The target was internalin from Pedobacter sp. Leaf216.

Target sequence: MHRLLITNNKISRLKLDSLKFLTDIYCAKNALKVFEISNMPALKQISCGLNELTYVNIKNCPNLESLNIMDNQLNKIDLSQFYRLKYLVLDNNKLKTLELSNNPELIQITVNGNGIKVIDIAKNQNLKMNIIYVDEGVNIIGTESQMKNYKKVPTIIQSQ

Starting minibinder sequence: MDYRLTDDGKLFDRYIKSNGSYYTYDDGEYIKVILDGTELEIKPISKEEYEKAVKNLSETVVIP

Modelled complex:
Amino acid sequence: MHRLLITNNKISRLKLDSLKFLTDIYCAKNALKVFEISNMPALKQISCGLNELTYVNIKNCPNLESLNIMDNQLNKIDLSQFYRLKYLVLDNNKLKTLELSNNPELIQITVNGNGIKVIDIAKNQNLKMNIIYVDEGVNIIGTESQMKNYKKVPTIIQSQ
Amino acid sequence: MDYRLTDDGKLFDRYIKSNGSYYTYDDGEYIKVILDGTELEIKPISKEEYEKAVKNLSETVVIP
């Protein structure tokens, strides 16, 4: 099994375990309240926007490169295991903080529509400063080199 | 191999239905799919469990 394509259904609980060849999960536009996935060595992409998640339970998925959980109800998220994460979409959640220090490969982040006050990107040296999408008034903390190139761009909403 | 859920909540990729569960084999992996109302669980199973399910076929759907 390489891809799970369950977008636009009525799934309320999703549990996936030890699917060693699964690379992609597309579960956007469901009624998910439970998202539990574990032991996915090949998993590269999760797209699970437009659900009802207040948390996600993702364990031992070390090769994840793209995570989209926009339009949910997350108040926290732990990204510390995703050392290969490149694309992060968390728009329209309830996040107050976002810790990115373990995600050195991040290229693009979008986190509009949250309650975040400060984002520290000093450890995220692959971010292109013209593709950081955050709310007005969010303080970006970075290296001197990063801050010379920083620009705010128009909000882009990526629903799946 | 891709797995899809249709508008009626059925998996229509390669699977075998036996005793209220769905079963498939792909790339050396035997997989059980449990869809109970709106609750979806997918996990690996042993070859022995898969072969037992094949012997107890209640419905078979093959999608290319």
């Amino acid at each position: 099994m390489h891809r799970l394509l369950i977008t636009n259904n009525k799934i309320s609980r999703l549990k996936l375990d030890s699917l060693k060849f699964l690379t992609d999960i597309y579960c956007a536009k469901n009624a998910l309240k439970v998202f539990e996935i574990s032991n996915m060595p090949a998993l590269k992409q999760i797209s699970c926007g437009l659900n009802e998640l207040t948390y996600v339970n993702i364990k031992n998925c070390p090769n994840l490169e793209s995570l989209n959980i926009m339009d949910n109800q997350l108040n926290k998220i732990d990204l510390s295991q995703f050392y290969r994460l490149k694309y992060l979409v968390l728009d329209n959640n309830k996040l107050k903080t976002l810790e990115l220090s373990n995600n050195p490969e991040l290229i693009q982040i979008t986190v509009n529509g949250n309650g975040i006050k400060v984002i520290d990107i000093a450890k995220n040296q692959n971010l292109k400063m013209n593709i950081i999408y955050v709310d007005e008034g969010v303080n970006i903390i970075g290296t001197e080199s990063q801050m010379k190139n920083y620009k705010k761009v128009p909000t882009i909403i990526q629903s799946q | 191999m891709d797995y899809r859920l249709t508008d009626d909540g059925k998996l229509f990729d390669r699977y075998i239905k036996s005793n209220g569960s769905y079963y498939t084999y792909d790339d050396g992996e035997y997989i059980k799919v449990i869809l109970d109302g709106t609750e979806l669980e997918i996990k690996p199973i042993s070859k022995e469990e898969y072969e037992k399910a094949v012997k107890n076929l209640s419905e078979t759907v093959v999608i290319p």

All structures and effects described here were computed for the binding interface, not measured.

The first step changed the binder's Lys43 to Arg and Asn56 to Asp. Lys43 grazed target Asp17 and Leu19, while helical Asn56 had no lasting target contact. The pair was predicted to be neutral, and the starting design remained the running best. Arg43 was just as peripheral, and Asp56 found no partner.

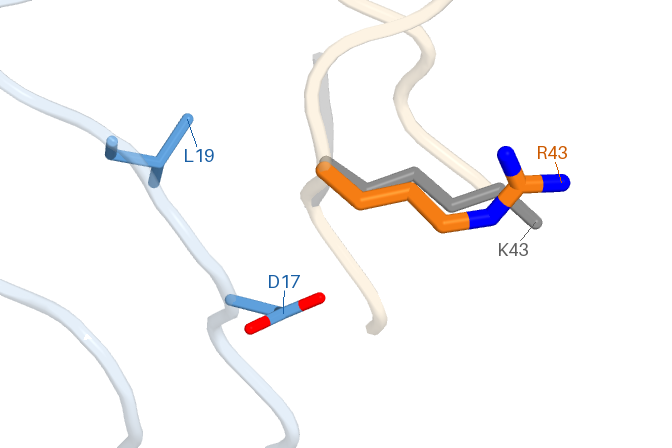
Lys43 to Arg beside target Asp17 and Leu19, with the old side chain gray, the new one orange and target residues blue. Throughout, dashed lines are the polar contacts of just the one model drawn; the discussion ignores those that don't recur across predictions.

Next came Glu39 to Ser and Pro44 to Ser, both in the binder's fourth strand. Glu39 formed a salt bridge with target Arg13, and Pro44 rested on target Ser18. The modelled interaction got stronger, making this the running best. Ser39 still touched Arg13 without the salt bridge, while Ser44 added a backbone hydrogen bond to target Asp17, although the binder's N-terminus lost some contacts. Proline lacks a backbone NH, so replacing it may have extended the strand pairing, but neither substitution was tested alone.

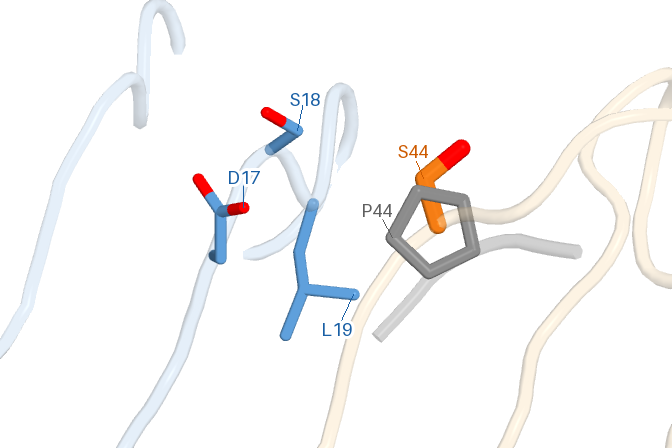
Pro44 to Ser with target Asp17, Ser18 and Leu19.

Leu35 to Met was paired with Glu41 to Ala. Leu35 brushed target Ile11, and Glu41 lay against target Lys15. Together they were expected to reduce affinity and were dropped. Met35 had no steady contact and Ala41 hardly reached Lys15. Losing an acid beside that lysine may have outweighed the N-terminal contacts that returned.

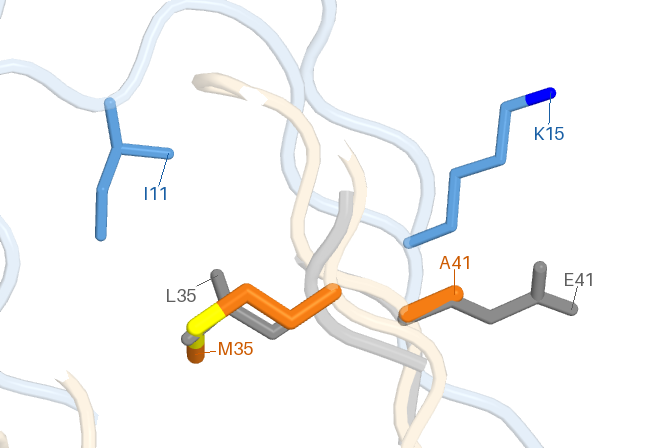
Glu41 to Ala and Leu35 to Met with target Ile11 and Lys15.

The following step took Tyr3 to Phe in the binder's N-terminal loop. Tyr3 touched target Leu4 and Leu22 and made backbone hydrogen bonds with target Arg3 and Leu5. This was predicted to be beneficial and joined the two serines in the running best. Phe3 kept those bonds and packed against target Met1, Leu4 and Ile6, while binder Ile42 gained contact with that methionine. Without its hydroxyl, the ring probably sat more comfortably among nonpolar side chains.

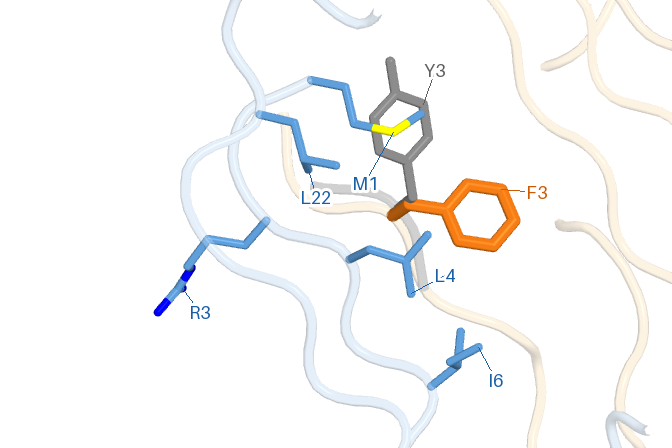
Tyr3 to Phe with target Met1, Arg3, Leu4, Ile6 and Leu22.

Tyr15 to Phe altered a loop residue with no stable target contact. The substitution was expected to hurt and was not kept. Phe15 also stayed off the target, and binder Ile31 lost touch with target Met1, but the contacts offered no clear cause.

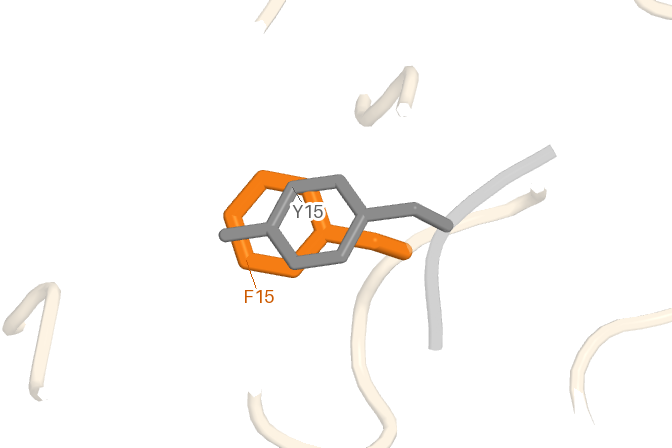
Tyr15 to Phe, with no target residue near enough to draw.

Glu29 to Arg reversed a charge in the third strand, where Glu29 packed against target Leu19 and Phe21 and hydrogen-bonded to the backbone of target Lys20. The modelled interaction got much weaker, so Glu29 stayed. Arg29 touched Lys20 and Phe21 but lost the hydrogen bond and the Leu19 contact. Arginine likely could not replace the carboxylate as an acceptor, and it put positive charge beside a lysine.

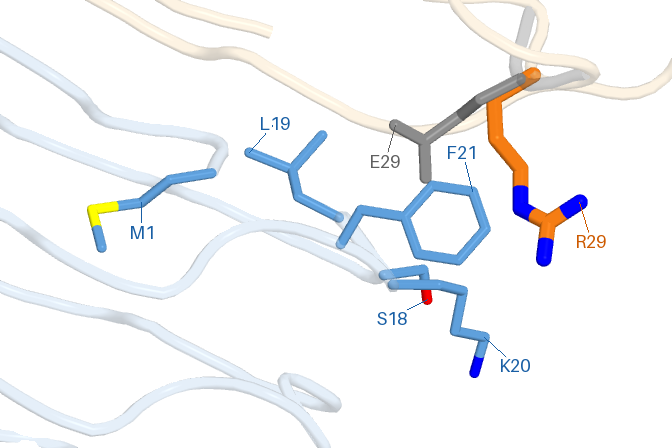
Glu29 to Arg with target Met1, Ser18, Leu19, Lys20 and Phe21.

Glu41 to Tyr and Ile42 to Tyr were tried together. Glu41 contacted target Lys15; Ile42 nestled against target Met1, Leu16 and Leu19, its backbone paired with target Lys15 and Asp17. The step was predicted to be deleterious and was set aside. Both tyrosines retained those contacts and Tyr42 reached target Leu4, but binder Phe3 lost target Leu4 and Ile6. The new ring at 42 may have crowded Phe3, though losing the acid at 41 could also have mattered.

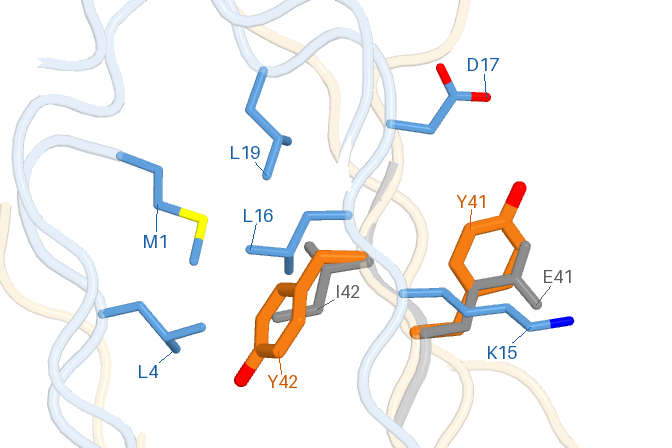
Ile42 to Tyr and Glu41 to Tyr with target Met1, Leu4, Lys15, Leu16, Asp17 and Leu19.

Tyr15 to Phe returned alongside Lys17 to Tyr, in the first strand. Neither original residue steadily touched the target. Little change in affinity was expected, and the running best stood. Neither replacement engaged the target, and binder Ile31 again lost target Met1. Tyr17 apparently offset the cost of Phe15, for reasons the contacts did not reveal.

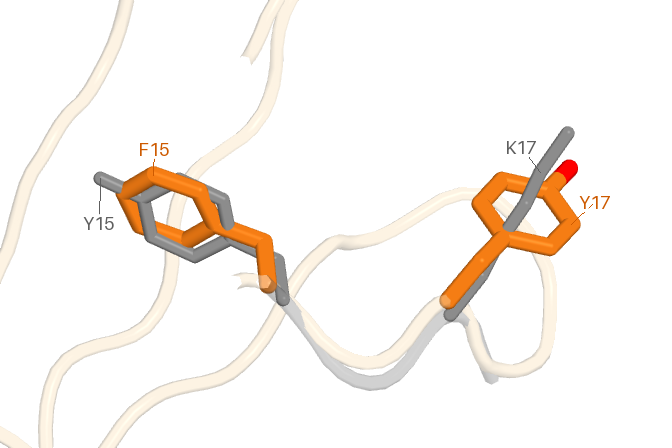
Tyr15 to Phe and Lys17 to Tyr, with no target residue in drawing range.

Ile42 to Trp enlarged the side chain that met target Met1, Leu16 and Leu19. It was expected to reduce affinity sharply and was discarded. Trp42 kept its backbone bonds but traded target Met1 for Leu4, while binder Phe3 lost target Met1 and Ile6. As with tyrosine, a large ring here seemed to disturb its neighbor's packing.

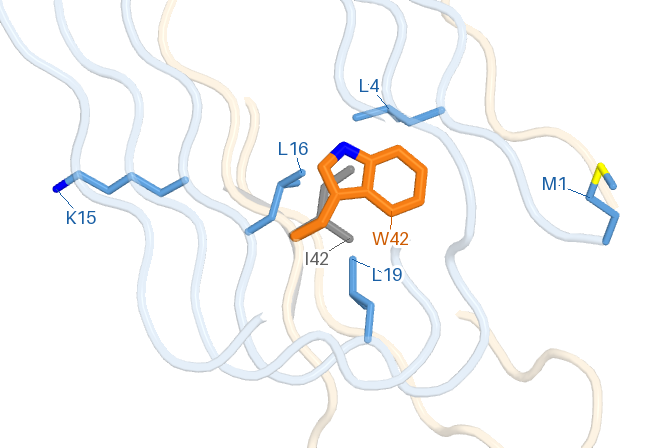
Ile42 to Trp with target Met1, Leu4, Lys15, Leu16 and Leu19.

Another step combined Leu40 to Asp with Glu41 to Trp. Leu40 packed against target Ile11 and Leu14 and paired its backbone with target Arg13 and Lys15, while Glu41 lay along Lys15. The combination was predicted to be strongly deleterious and was abandoned. No reliable binding pose emerged, so new contacts could not be assigned. Placing a charge on a hydrophobic patch was a plausible cause, though Trp41 may have contributed.

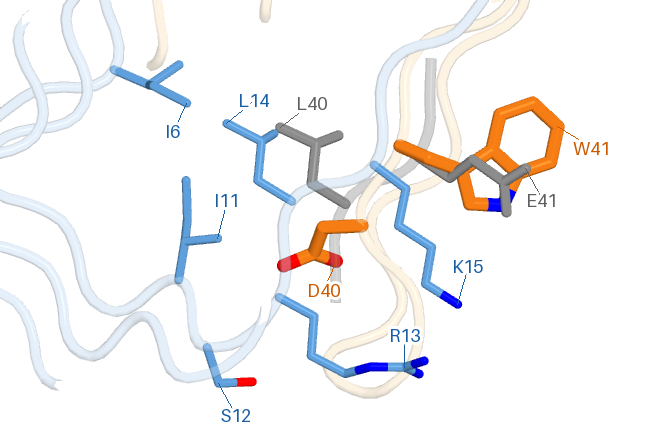
Leu40 to Asp and Glu41 to Trp with target Ile6, Ile11, Ser12, Arg13, Leu14 and Lys15.

Asp26 to Tyr came with Thr38 to Phe. Asp26 hydrogen-bonded to the backbone of target Met1. Thr38 touched target Lys10 and Ile11, made backbone bonds with target Ser12 and Arg13, and bonded to Ser12 through its hydroxyl. The modelled interaction got weaker, and neither change was carried forward. Tyr26 merely rested on the methionine, and Phe38 kept everything except the hydroxyl's bond. Either lost hydrogen bond could have been responsible.

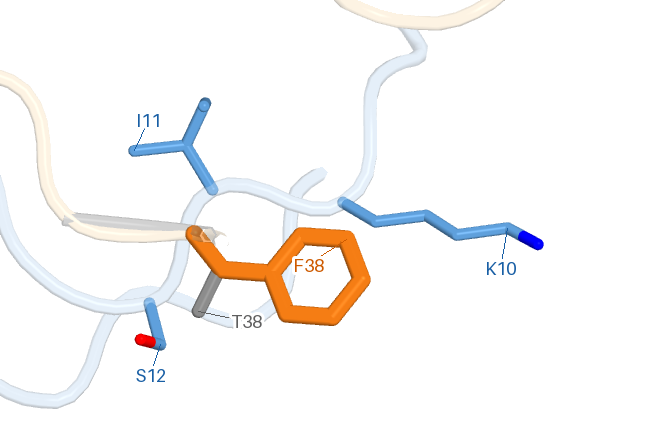
Thr38 to Phe with target Lys10, Ile11 and Ser12.

Leu5 to Trp replaced a binder loop residue lying against target Ile6, Asn9 and Ile11. This was expected to hurt, and the leucine was retained. Trp5 kept that packing and added hydrogen bonds to target Leu5 and Asn9, but binder Asp2 lost target Leu5 and binder Thr38 lost one bond to target Ser12. Accommodating the indole may have cost more than it gained.

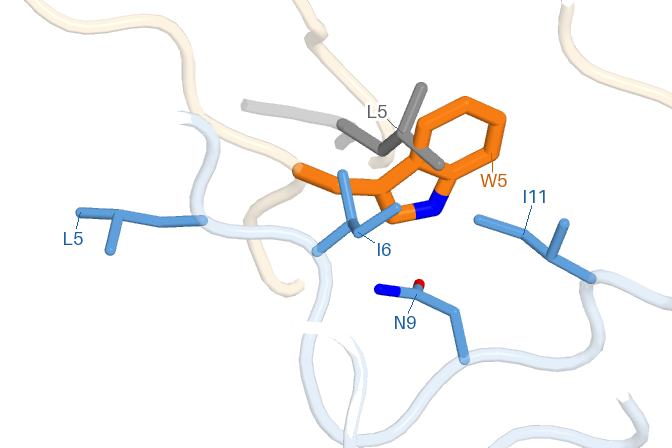
Binder Leu5 to Trp with target Leu5, Ile6, Asn9 and Ile11.

Phe3 to Leu was combined with Glu29 to Tyr. Phe3 covered target Met1, Leu4 and Ile6, while Glu29 touched target Leu19 and Phe21 and bonded to the target's Lys20 backbone. A large loss of affinity was predicted, leaving the running best unchanged. Leu3 fell short of Ile6, and Tyr29 lay against Lys20 and Phe21 without the hydrogen bond or the Leu19 contact. Both losses may have counted.

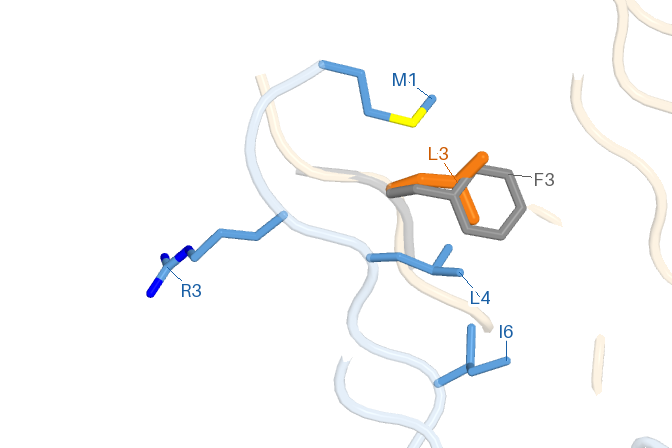
Phe3 to Leu with target Met1, Arg3, Leu4 and Ile6.

Glu29 to Ala shortened the side chain that engaged target Leu19, Lys20 and Phe21. The substitution was predicted to be deleterious and was not adopted. Ala29 held no target contact. Because this cost less than arginine had, the glutamate's own interactions probably mattered, with a bulky positive replacement adding a further penalty.

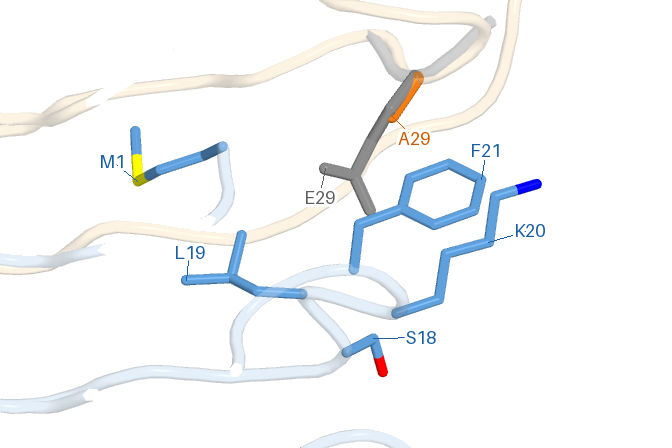
Glu29 to Ala with target Met1, Ser18, Leu19, Lys20 and Phe21.

Asp2 to Phe changed an N-terminal residue that formed a salt bridge with target Arg3 and touched target Leu5. It was expected to reduce affinity, so Asp2 remained. Phe2 left both partners and only skimmed target Asn9. Binder Arg4 no longer sat near the like-charged Arg3, but that relief apparently did not repay the lost salt bridge.

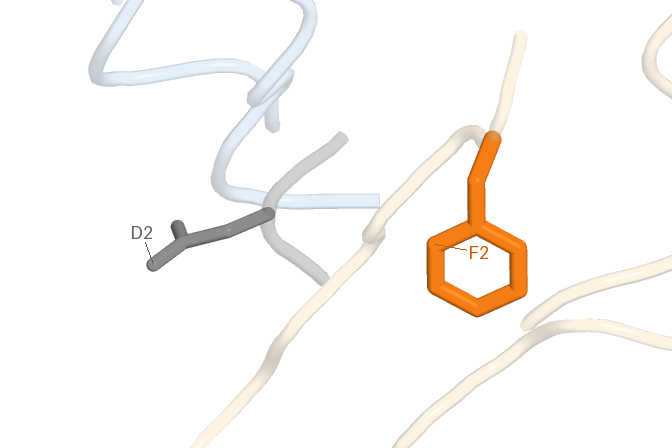
Asp2 to Phe, with the old binder overlaid on the new pose and no target residue close enough to draw.

Leu40 to Phe put a ring where leucine met target Ile11 and Leu14. The modelled interaction got far weaker, and the substitution was left out. Phe40 preserved the packing and backbone bonds and reached target Ile6, but binder Phe3 lost that same residue. The rings may have competed for space, although so small a contact change did not fully explain the drop.

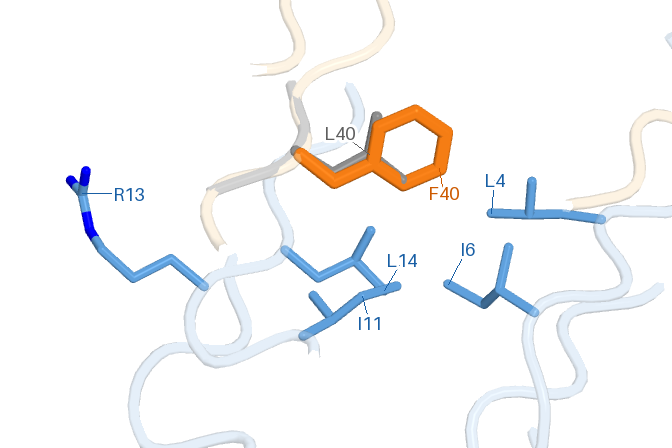
Leu40 to Phe with target Leu4, Ile6, Ile11, Arg13 and Leu14.

The overall best design carried Tyr3 to Phe, Glu39 to Ser and Pro44 to Ser. It had a confidently modelled interface and was predicted to bind much more strongly than the start.

Final sequence: MDFRLTDDGKLFDRYIKSNGSYYTYDDGEYIKVILDGTSLEIKSISKEEYEKAVKNLSETVVIP

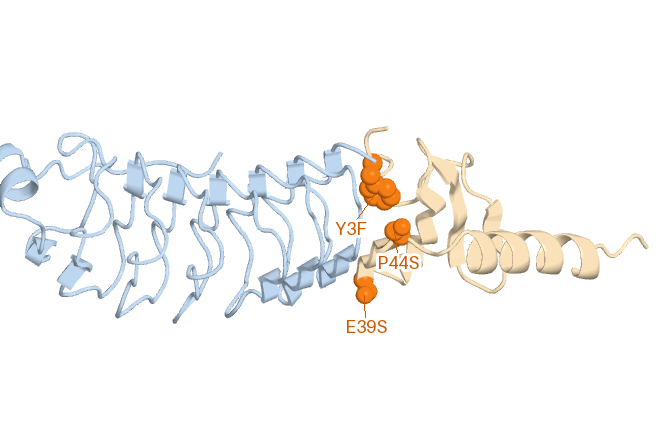
The final complex, with the target pale blue, the binder pale orange and side chains differing from the start as orange spheres.

For this target, the predictions favored a binder that paired its backbone along two stretches: the N-terminal loop with target residues 2 to 5, and residues 38 to 44 with target Ser12 to Asp17. Serines at binder positions 39 and 44 were favored as a pair, even at the expense of a salt bridge. The hydrophobic surface was best covered by Phe at binder position 3 and medium-sized aliphatic side chains at 5, 40 and 42.

Around that core, the predictions favored binder Asp2 opposite target Arg3 and binder Glu29 at the target's Lys20 backbone. Binder Asp26, Thr38 and Glu41 also seemed worth keeping, though they were only changed in pairs. The changes to avoid were aromatic rings at binder positions 5, 40 and 42, even when they added contacts, removal of the acids at 2 and 29, and probably a charge at 40.